User: The target is a bacterial Activator of Hsp90 ATPase homologue 1/2-like C-terminal domain-containing protein: MPDHPDHTFQATRHIAAPPAQVFAALTDPARLARWWGPNGFTNEVSLCEMRPGGRWVFVMHGPDGRAYPNENVFETLTPPQADHPDQPAQFVVRHVGAPLFRLHLTLHADGAGTRVEWAQVFDSAEVAAQLAALVVPANAQNLNRLSAEVLGAAPP

The starting design is an antibody Fv: VH: QVQLVQSGAEVKKPGSSVKVSCKASGYTFTDSSISWVRQAPGQGLEYLGYINPRSGLTNYNEKFKGRVTITADKSTSTAYMELSSLRSEDTAVYYCARIKTDDGDDYGLDVWGQGTMVTVSS VL: DVVMTQSPLSLPVTLGQPASISCRSSQSLVDYNFIAHLNWFQQRPGQSPRRLIYKESNRSSGVPDRFSGSGSGTDFTLKISRVEAEDVGVYYCMQDGPFSSTFGQGTKLEIK

Co-folded model of the target and the binder:
């Protein structure tokens, strides 16, 4: 169960690729920029310091061209470990502009593939409630785009 | 001065299609999306969709069940809206409007064309 | 789909008096930056629509300051502090979030 269920949005996805391949799509800045966001969004990245404590600053452009500035800090970047296959990989990003949230991606080995757990944890339940109708579908689309990036398929 | 100029009125039979043009001037065509809105006689405004001319991405109102196609020609700074399988209830004035995009204070449907009357009758 | 509901649908007003039009959305209109995507348009008889207000409360260039917009994530109001003869027409609210756009039904403002 999530620690803050009233300000957390969860989703899962099975990806038919090993956790190392999924993690590479999270931690390669060029790939991250390709799949990040809901359908039709693109990313104009000004800074991506892919390390714990590093800054990640970009502008998302919606399908109609409207801009959504984003500023983040990478908090946790734990790769999958071949000698500890029962320990999941972790990717945690702190969104430091409004709205305040953390995104947790946890990668579990699942046979020859990966079970991805997506948990977006808002600081405020009120903010989470106001954004739910926008964010829940967006998270599902973003997971579909991650899957397509990992598997080399055209995005939906 | 930003301006959107539309093609002239059309009279069509049911089952045919119509293609309305919207020529943009006074700004860089690829910097803004073009949307389409219609208004049946005596009725309200109904959104049809948009095109982003830079990327070619489109978005459509699902009510039209794939009957609407929006395109853009960068070489002539012109957007087009095509509506197929016309019915009498498609009789309306069709407007184009610019989606001003700005990471500052101003965006949205800021400039509208003069409208194009499309009449569908048997 | 986001449903936009306006009230009243017909608004007779005495010249020089204030007018108020309400718009309610079926869901919050805030975007990823917590900005409400609510617009107001005016359509004078025989003319194309003209944008009055964007982002809930921002007046478009050239719009008189007697027009103001306000609201929350789901409930929005357009106010005209003193109605003038040229204000006759139909007023529409519209949401234009990142995934869809929809108009309210319109409010016909008339001088009584």
């Amino acid at each position: 169960m999530p620690d803050h269920p009233d300000h957390t949005f969860q989703a899962t996805r099975h990806i038919a690729a090993p956790p190392a391949q999924v993690f590479a799509a999270l931690t390669d800045p060029a790939r991250l920029a390709r799949w990040w966001g809901p359908n039709g969004f693109t990313n104009e990245v000004s800074l991506c310091e892919m390390r714990p404590g590093g800054r990640w600053v970009f502008v998302m452009h919606g399908p109609d061209g409207r801009a959504y500035p984003n500023e983040n800090v990478f908090e946790t970047l734990t790769p999958p470990q071949a000698d500890h296959p029962d320990q999941p990989a972790q990717f945690v990003v702190r969104h430091v502009g409004a709205p305040l949230f953390r995104l947790h991606l946890t990668l579990h080995a699942d046979g020859a593939g990966t079970r991805v757990e997506w948990a977006q944890v808002f600081d405020s339940a009120e903010v989470a409630a106001q954004l739910a109708a926008l964010v829940v579908p967006a998270n599902a689309q973003n997971l579909n785009r991650l899957s397509a990036e990992v598997l080399g398929a055209a995005p939906p | 001065q930003v301006q959107l100029v539309q093609s002239g009125a059309e009279v069509k039979k049911p089952g045919s299609s119509v293609k309305v043009s919207c020529k943009a001037s006074g700004y860089t065509f690829t910097d803004s999306s073009i949307s389409w809105v219609r208004q049946a006689p005596g009725q309200g405004l109904e959104y049809l969709g948009y095109i982003n001319p830079r990327s070619g991405l489109t978005n459509y109102n699902e009510k039209f069940k794939g009957r609407v196609t929006i395109t853009a020609d960068k070489s002539t700074s012109t957007a087009y809206m095509e509506l197929s399988s016309l019915r009498s209830e498609d009789t309306a004035v069709y407007y184009c409007a610019r989606i001003k995009t700005d990471d500052g204070d101003d965006y949205g449907l800021d400039v509208w064309g003069q409208g194009t009357m499309v009449t569908v009758s048997s | 789909d986001v449903v936009m509901t306006q009230s009243p649908l017909s608004l007779p007003v005495t010249l020089g008096q204030p007018a108020s039009i309400s718009c309610r959305s079926s869901q919050s209109l805030v975007d990823y930056n917590f900005i409400a995507h609510l617009n107001w348009f005016q359509q004078r008889p025989g003319q194309s629509p003209r944008r009055l207000i964007y982002k809930e409360s921002n007046r478009s260039s050239g719009v008189p300051d007697r027009f103001s917009g306000s609201g929350s994530g789901t409930d929005f109001t357009l106010k005209i502090s003193r109605v003038e003869a040229e204000d006759v027409g139909v007023y529409y609210c519209m949401q234009d979030g990142p995934f869809s756009s929809t108009f309210g039904q319109g409010t016909k403002l008339e001088i009584k």

How does it sit on the target?

Model: All structures and outcomes here are computed predictions, not measurements. Numbering is sequential along each chain. Antibody residues carry HC (heavy chain) or LC (light chain), and unprefixed residues are the target's.

The HC surrounds the stretch from P63 to R66. HC S33 and HC N52 hydrogen-bond to the backbones of D64 and P63, respectively, while HC T101 and HC Y107 lie against R66. LC D96 forms a salt bridge with that arginine. CDR-L1 spreads from Y68 and P69 to helical residues including Q130, L131 and L134.

User: What does Y to M at HC position 50 do?

Model: It is expected to hurt. HC Y50, in CDR-H2, rests against the loop residues P63 and D64, and with methionine no reliable complex emerges. A flexible chain may be a poor substitute for a flat ring against proline.

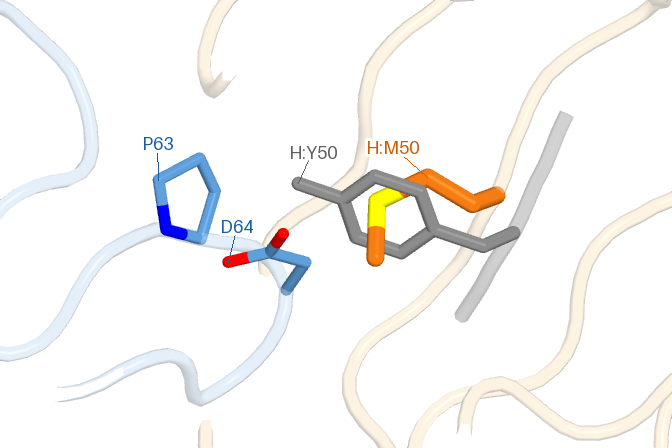
Y to M at HC position 50, with the old side chain gray, the new one orange and target P63 and D64 blue. Here and below, any dashes link polar atoms that lie close in one sampled model; the text goes by what most predictions agree on, which may be fewer bonds.

User: And I to K at LC position 35?

Model: Predicted affinity is about the same, so isoleucine stays. Neither residue keeps a steady hold on the target from this CDR-L1 site. Nearby, LC Y32 gains contact with P99 while other LC residues lose contacts with L131 and Y68, shifts that may offset one another.

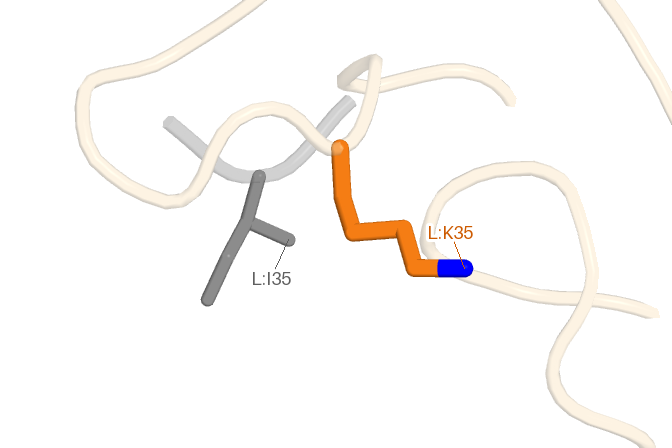
I to K at LC position 35, with no target residue near enough to draw.

User: What about I to A at HC position 99?

Model: The predicted effect is strongly negative. HC I99, in CDR-H3, only grazes D64, yet the alanine candidate cannot be placed with confidence. So slight a contact does not explain the loss; perhaps the isoleucine's bulk supports the loop.

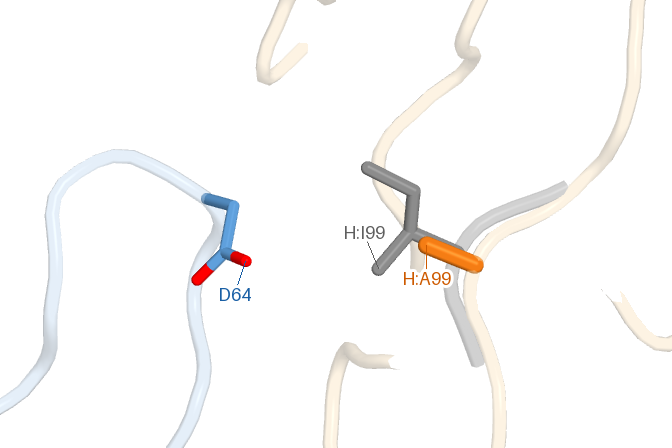
I to A at HC position 99, overlaid on the earlier pose beside target D64.

User: How does N to V at HC position 52 fare?

Model: Predicted affinity is much lower. Valine's side chain cannot make the hydrogen bond that this CDR-H2 asparagine offers the P63 backbone, which may be why no convincing binding mode appears.

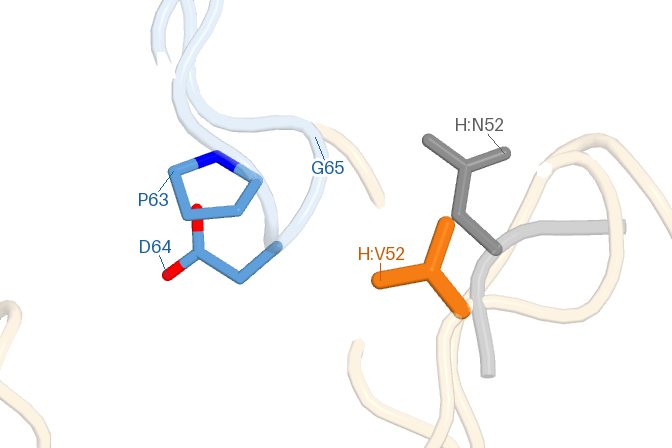
N to V at HC position 52, near target P63, D64 and G65.

User: What happens with T to L at HC position 101?

Model: This mutation is expected to hurt. The CDR-H3 threonine touches both G65 and R66, whereas leucine keeps only G65. The longer side chain seems to fit less well beside the arginine.

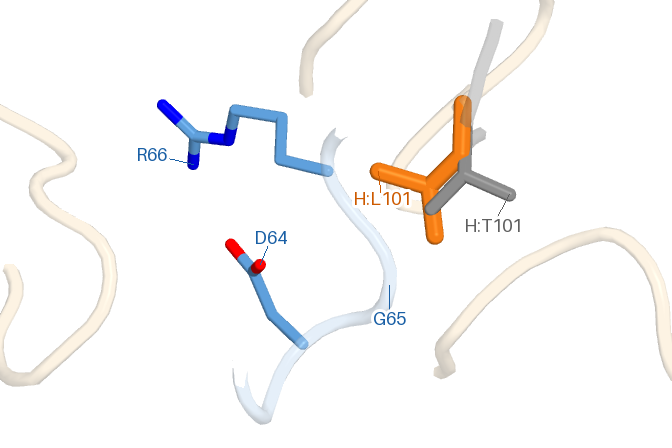
T to L at HC position 101, near target D64, G65 and R66.

User: And T to Y at the same position?

Model: Predicted affinity is far lower than for the working design, which is still the starting one. Threonine's packing against G65 and R66 gives way to an uncertain pose, possibly because there is too little room for a ring.

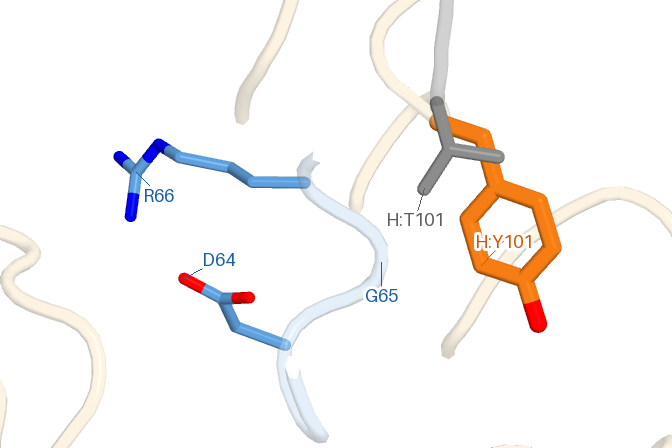
T to Y at HC position 101, with target D64, G65 and R66.

User: What does G to P at HC position 104 do?

Model: The predicted effect is strongly positive, and this candidate becomes the working design. Glycine has no stable target contact, and proline only brushes A67. Elsewhere, HC Y107 gains packing and a hydrogen bond with D64, though LC D96 loses its salt bridge to R66. Proline restricts the backbone, so the benefit may come from holding CDR-H3 in a useful shape.

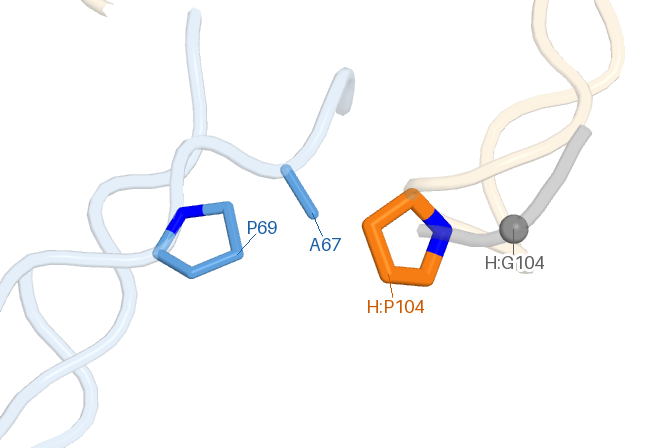
G to P at HC position 104, near target A67 and P69.

User: How about N to H at HC position 52?

Model: Against the new working design, predicted affinity is lower. HC N52 now lies against D64 as well as bonding to the P63 backbone. Histidine touches D64 and G65 but lacks that bond, suggesting that polarity is not enough without the matching geometry.

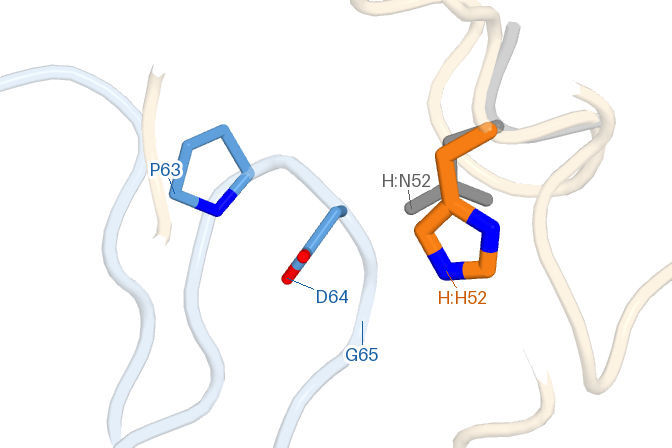
N to H at HC position 52, beside target P63, D64 and G65.

User: What about N to L at LC position 33?

Model: It is expected to hurt badly. This CDR-L1 asparagine sits against Y68 and hydrogen-bonds to the backbone of P69, in a target strand. Leucine is similar in size but nonpolar, and losing that bond may be why its complex is poorly defined.

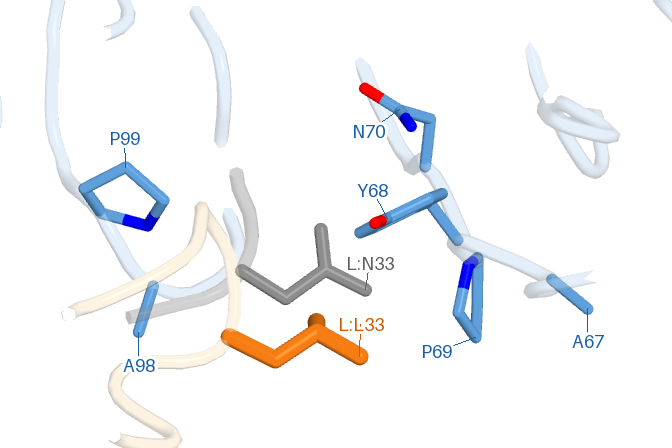
N to L at LC position 33, among target residues including Y68, P69 and P99.

User: And S to Y at HC position 33?

Model: Predicted affinity is much lower. The small CDR-H1 serine tucks against D64 and bonds to its backbone. Tyrosine yields no trustworthy pose, probably because its ring crowds the target loop and carries the hydroxyl too far out.

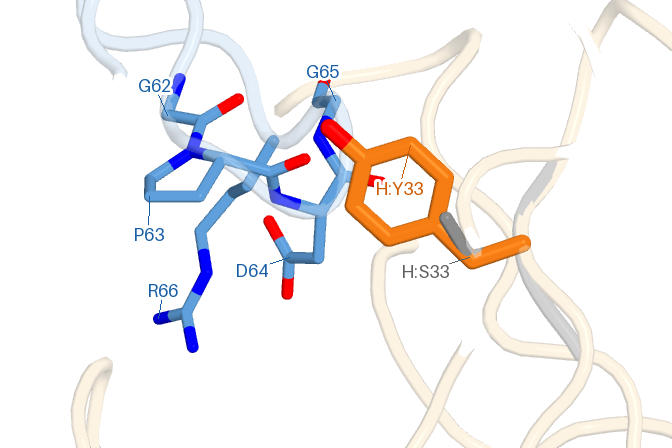
S to Y at HC position 33, overlaid on the earlier pose by target G62 through R66.

User: What comes of N to L at HC position 52?

Model: The predicted effect is sharply negative. Asparagine engages P63 and D64, but with leucine the antibody finds no dependable placement. Keeping roughly the size while removing the amide appears insufficient.

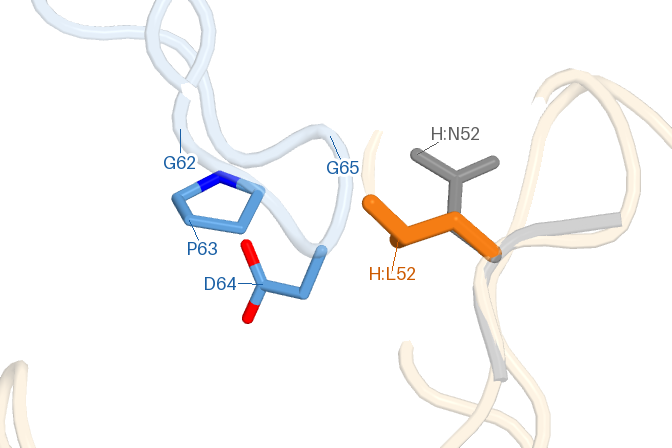
N to L at HC position 52, overlaid on the earlier pose by target G62 through G65.

User: How does T to E at HC position 101 do?

Model: It is expected to hurt a great deal. Glutamate could in principle pair with R66, but no credible complex replaces threonine's fit against G65 and R66. Its length may be the problem, as with leucine and tyrosine, and nearby D64 could repel its charge.

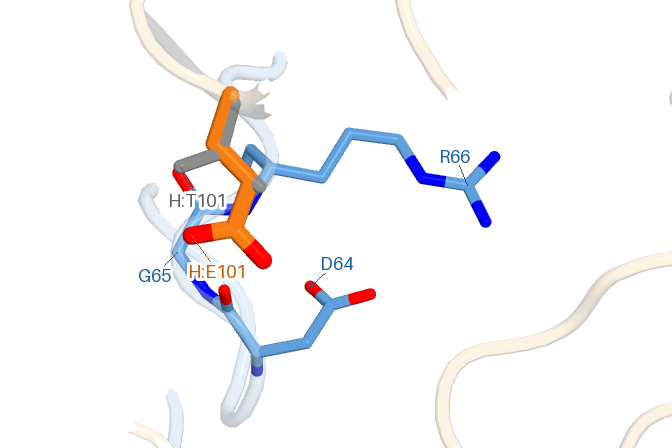
T to E at HC position 101, overlaid on the earlier pose by target D64, G65 and R66.

User: And G to S at LC position 97?

Model: Predicted affinity is lower. The CDR-L3 glycine bonds to R66 through its own backbone, while serine makes no lasting contact. LC P98 gains contact with P63, but HC S33 loses its packing with D64, LC V30 parts from L131, and LC N33 loses its bond to P69. Adding a side chain may bend the loop and shift the interface.

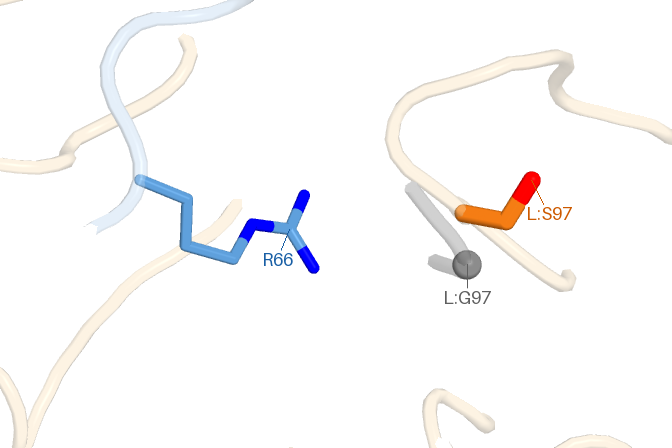
G to S at LC position 97, beside target R66.

User: What does S to A at HC position 55 do?

Model: The predicted effect is roughly neutral, and serine is kept. It only skims P63 from CDR-H2, and alanine has no consistent contact. Although HC S33 loses its packing against D64, the hydroxyl of HC S55 seems to contribute little.

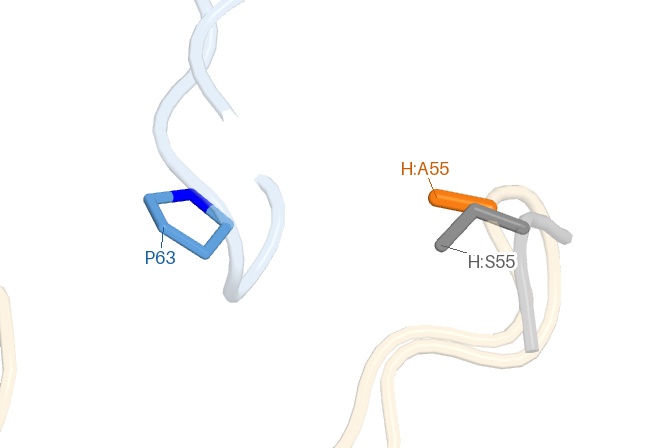
S to A at HC position 55, near target P63.

User: What about N to I at HC position 52?

Model: Predicted affinity is far lower, and the bound arrangement is uncertain. Like valine and leucine, isoleucine has no side-chain donor for the P63 backbone, which again points to the importance of asparagine's bond.

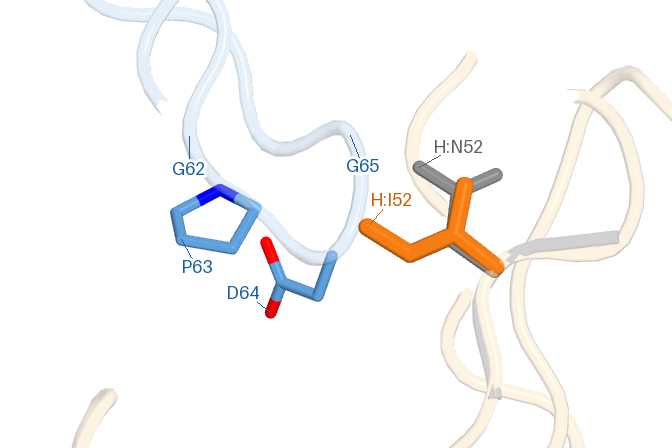
N to I at HC position 52, overlaid on the earlier pose by target G62 through G65.

User: And Y to Q at HC position 107?

Model: This mutation is expected to help, and it joins the working design. The CDR-H3 tyrosine contacts and hydrogen-bonds to both D64 and R66. Glutamine gives up those bonds, lies along R66 and A67, and bonds to the A67 backbone. HC I99 also settles against D64 and R66, and HC P104 against A67. The slimmer amide may suit the exposed strand backbone and let the loop draw closer.

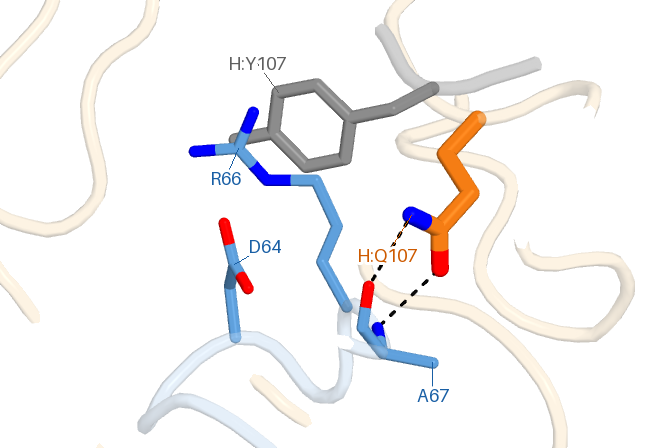
Y to Q at HC position 107, with target D64, R66 and A67.

User: Which design is best overall?

Model: The best combines G to P at HC position 104 with Y to Q at HC position 107, and its predicted affinity is much higher than the starting design's. Its interface is confidently modelled and again includes the salt bridge between LC D96 and R66.

Its sequence is: VH: QVQLVQSGAEVKKPGSSVKVSCKASGYTFTDSSISWVRQAPGQGLEYLGYINPRSGLTNYNEKFKGRVTITADKSTSTAYMELSSLRSEDTAVYYCARIKTDDPDDQGLDVWGQGTMVTVSS VL: DVVMTQSPLSLPVTLGQPASISCRSSQSLVDYNFIAHLNWFQQRPGQSPRRLIYKESNRSSGVPDRFSGSGSGTDFTLKISRVEAEDVGVYYCMQDGPFSSTFGQGTKLEIK

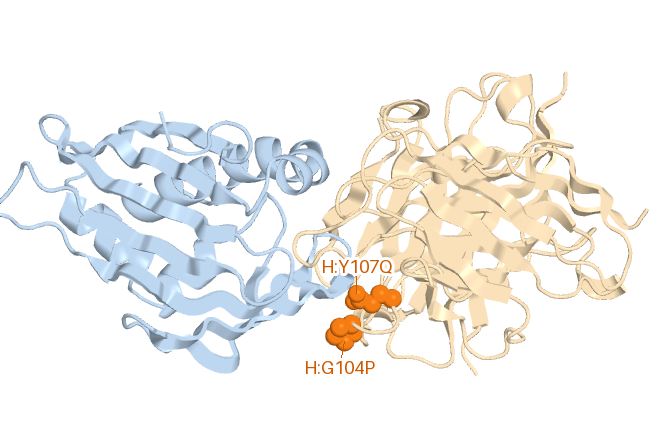
The whole final complex, with the target pale blue, the binder pale orange and the side chains of HC P104 and HC Q107 as orange spheres.

User: What does this target want from a binder?

Model: The predictions favor compact polar side chains that bond to the target's backbone: HC S33 to D64, HC N52 to P63, HC Q107 to A67 and LC N33 to P69. They favor an aromatic ring at HC position 50, proline at HC position 104, and a close fit around R66 from HC I99, HC T101, LC D96 and LC G97. LC Y32, LC F34 and LC F99 cover largely hydrophobic target surface around L131 and L134, though no candidate tests them.

The changes to avoid, by these predictions, are replacing either backbone-binding asparagine, enlarging HC S33, HC T101 or LC G97, and trimming HC I99 to alanine. LC position 35 and HC position 55 tolerate the mutations tried, with no expected gain.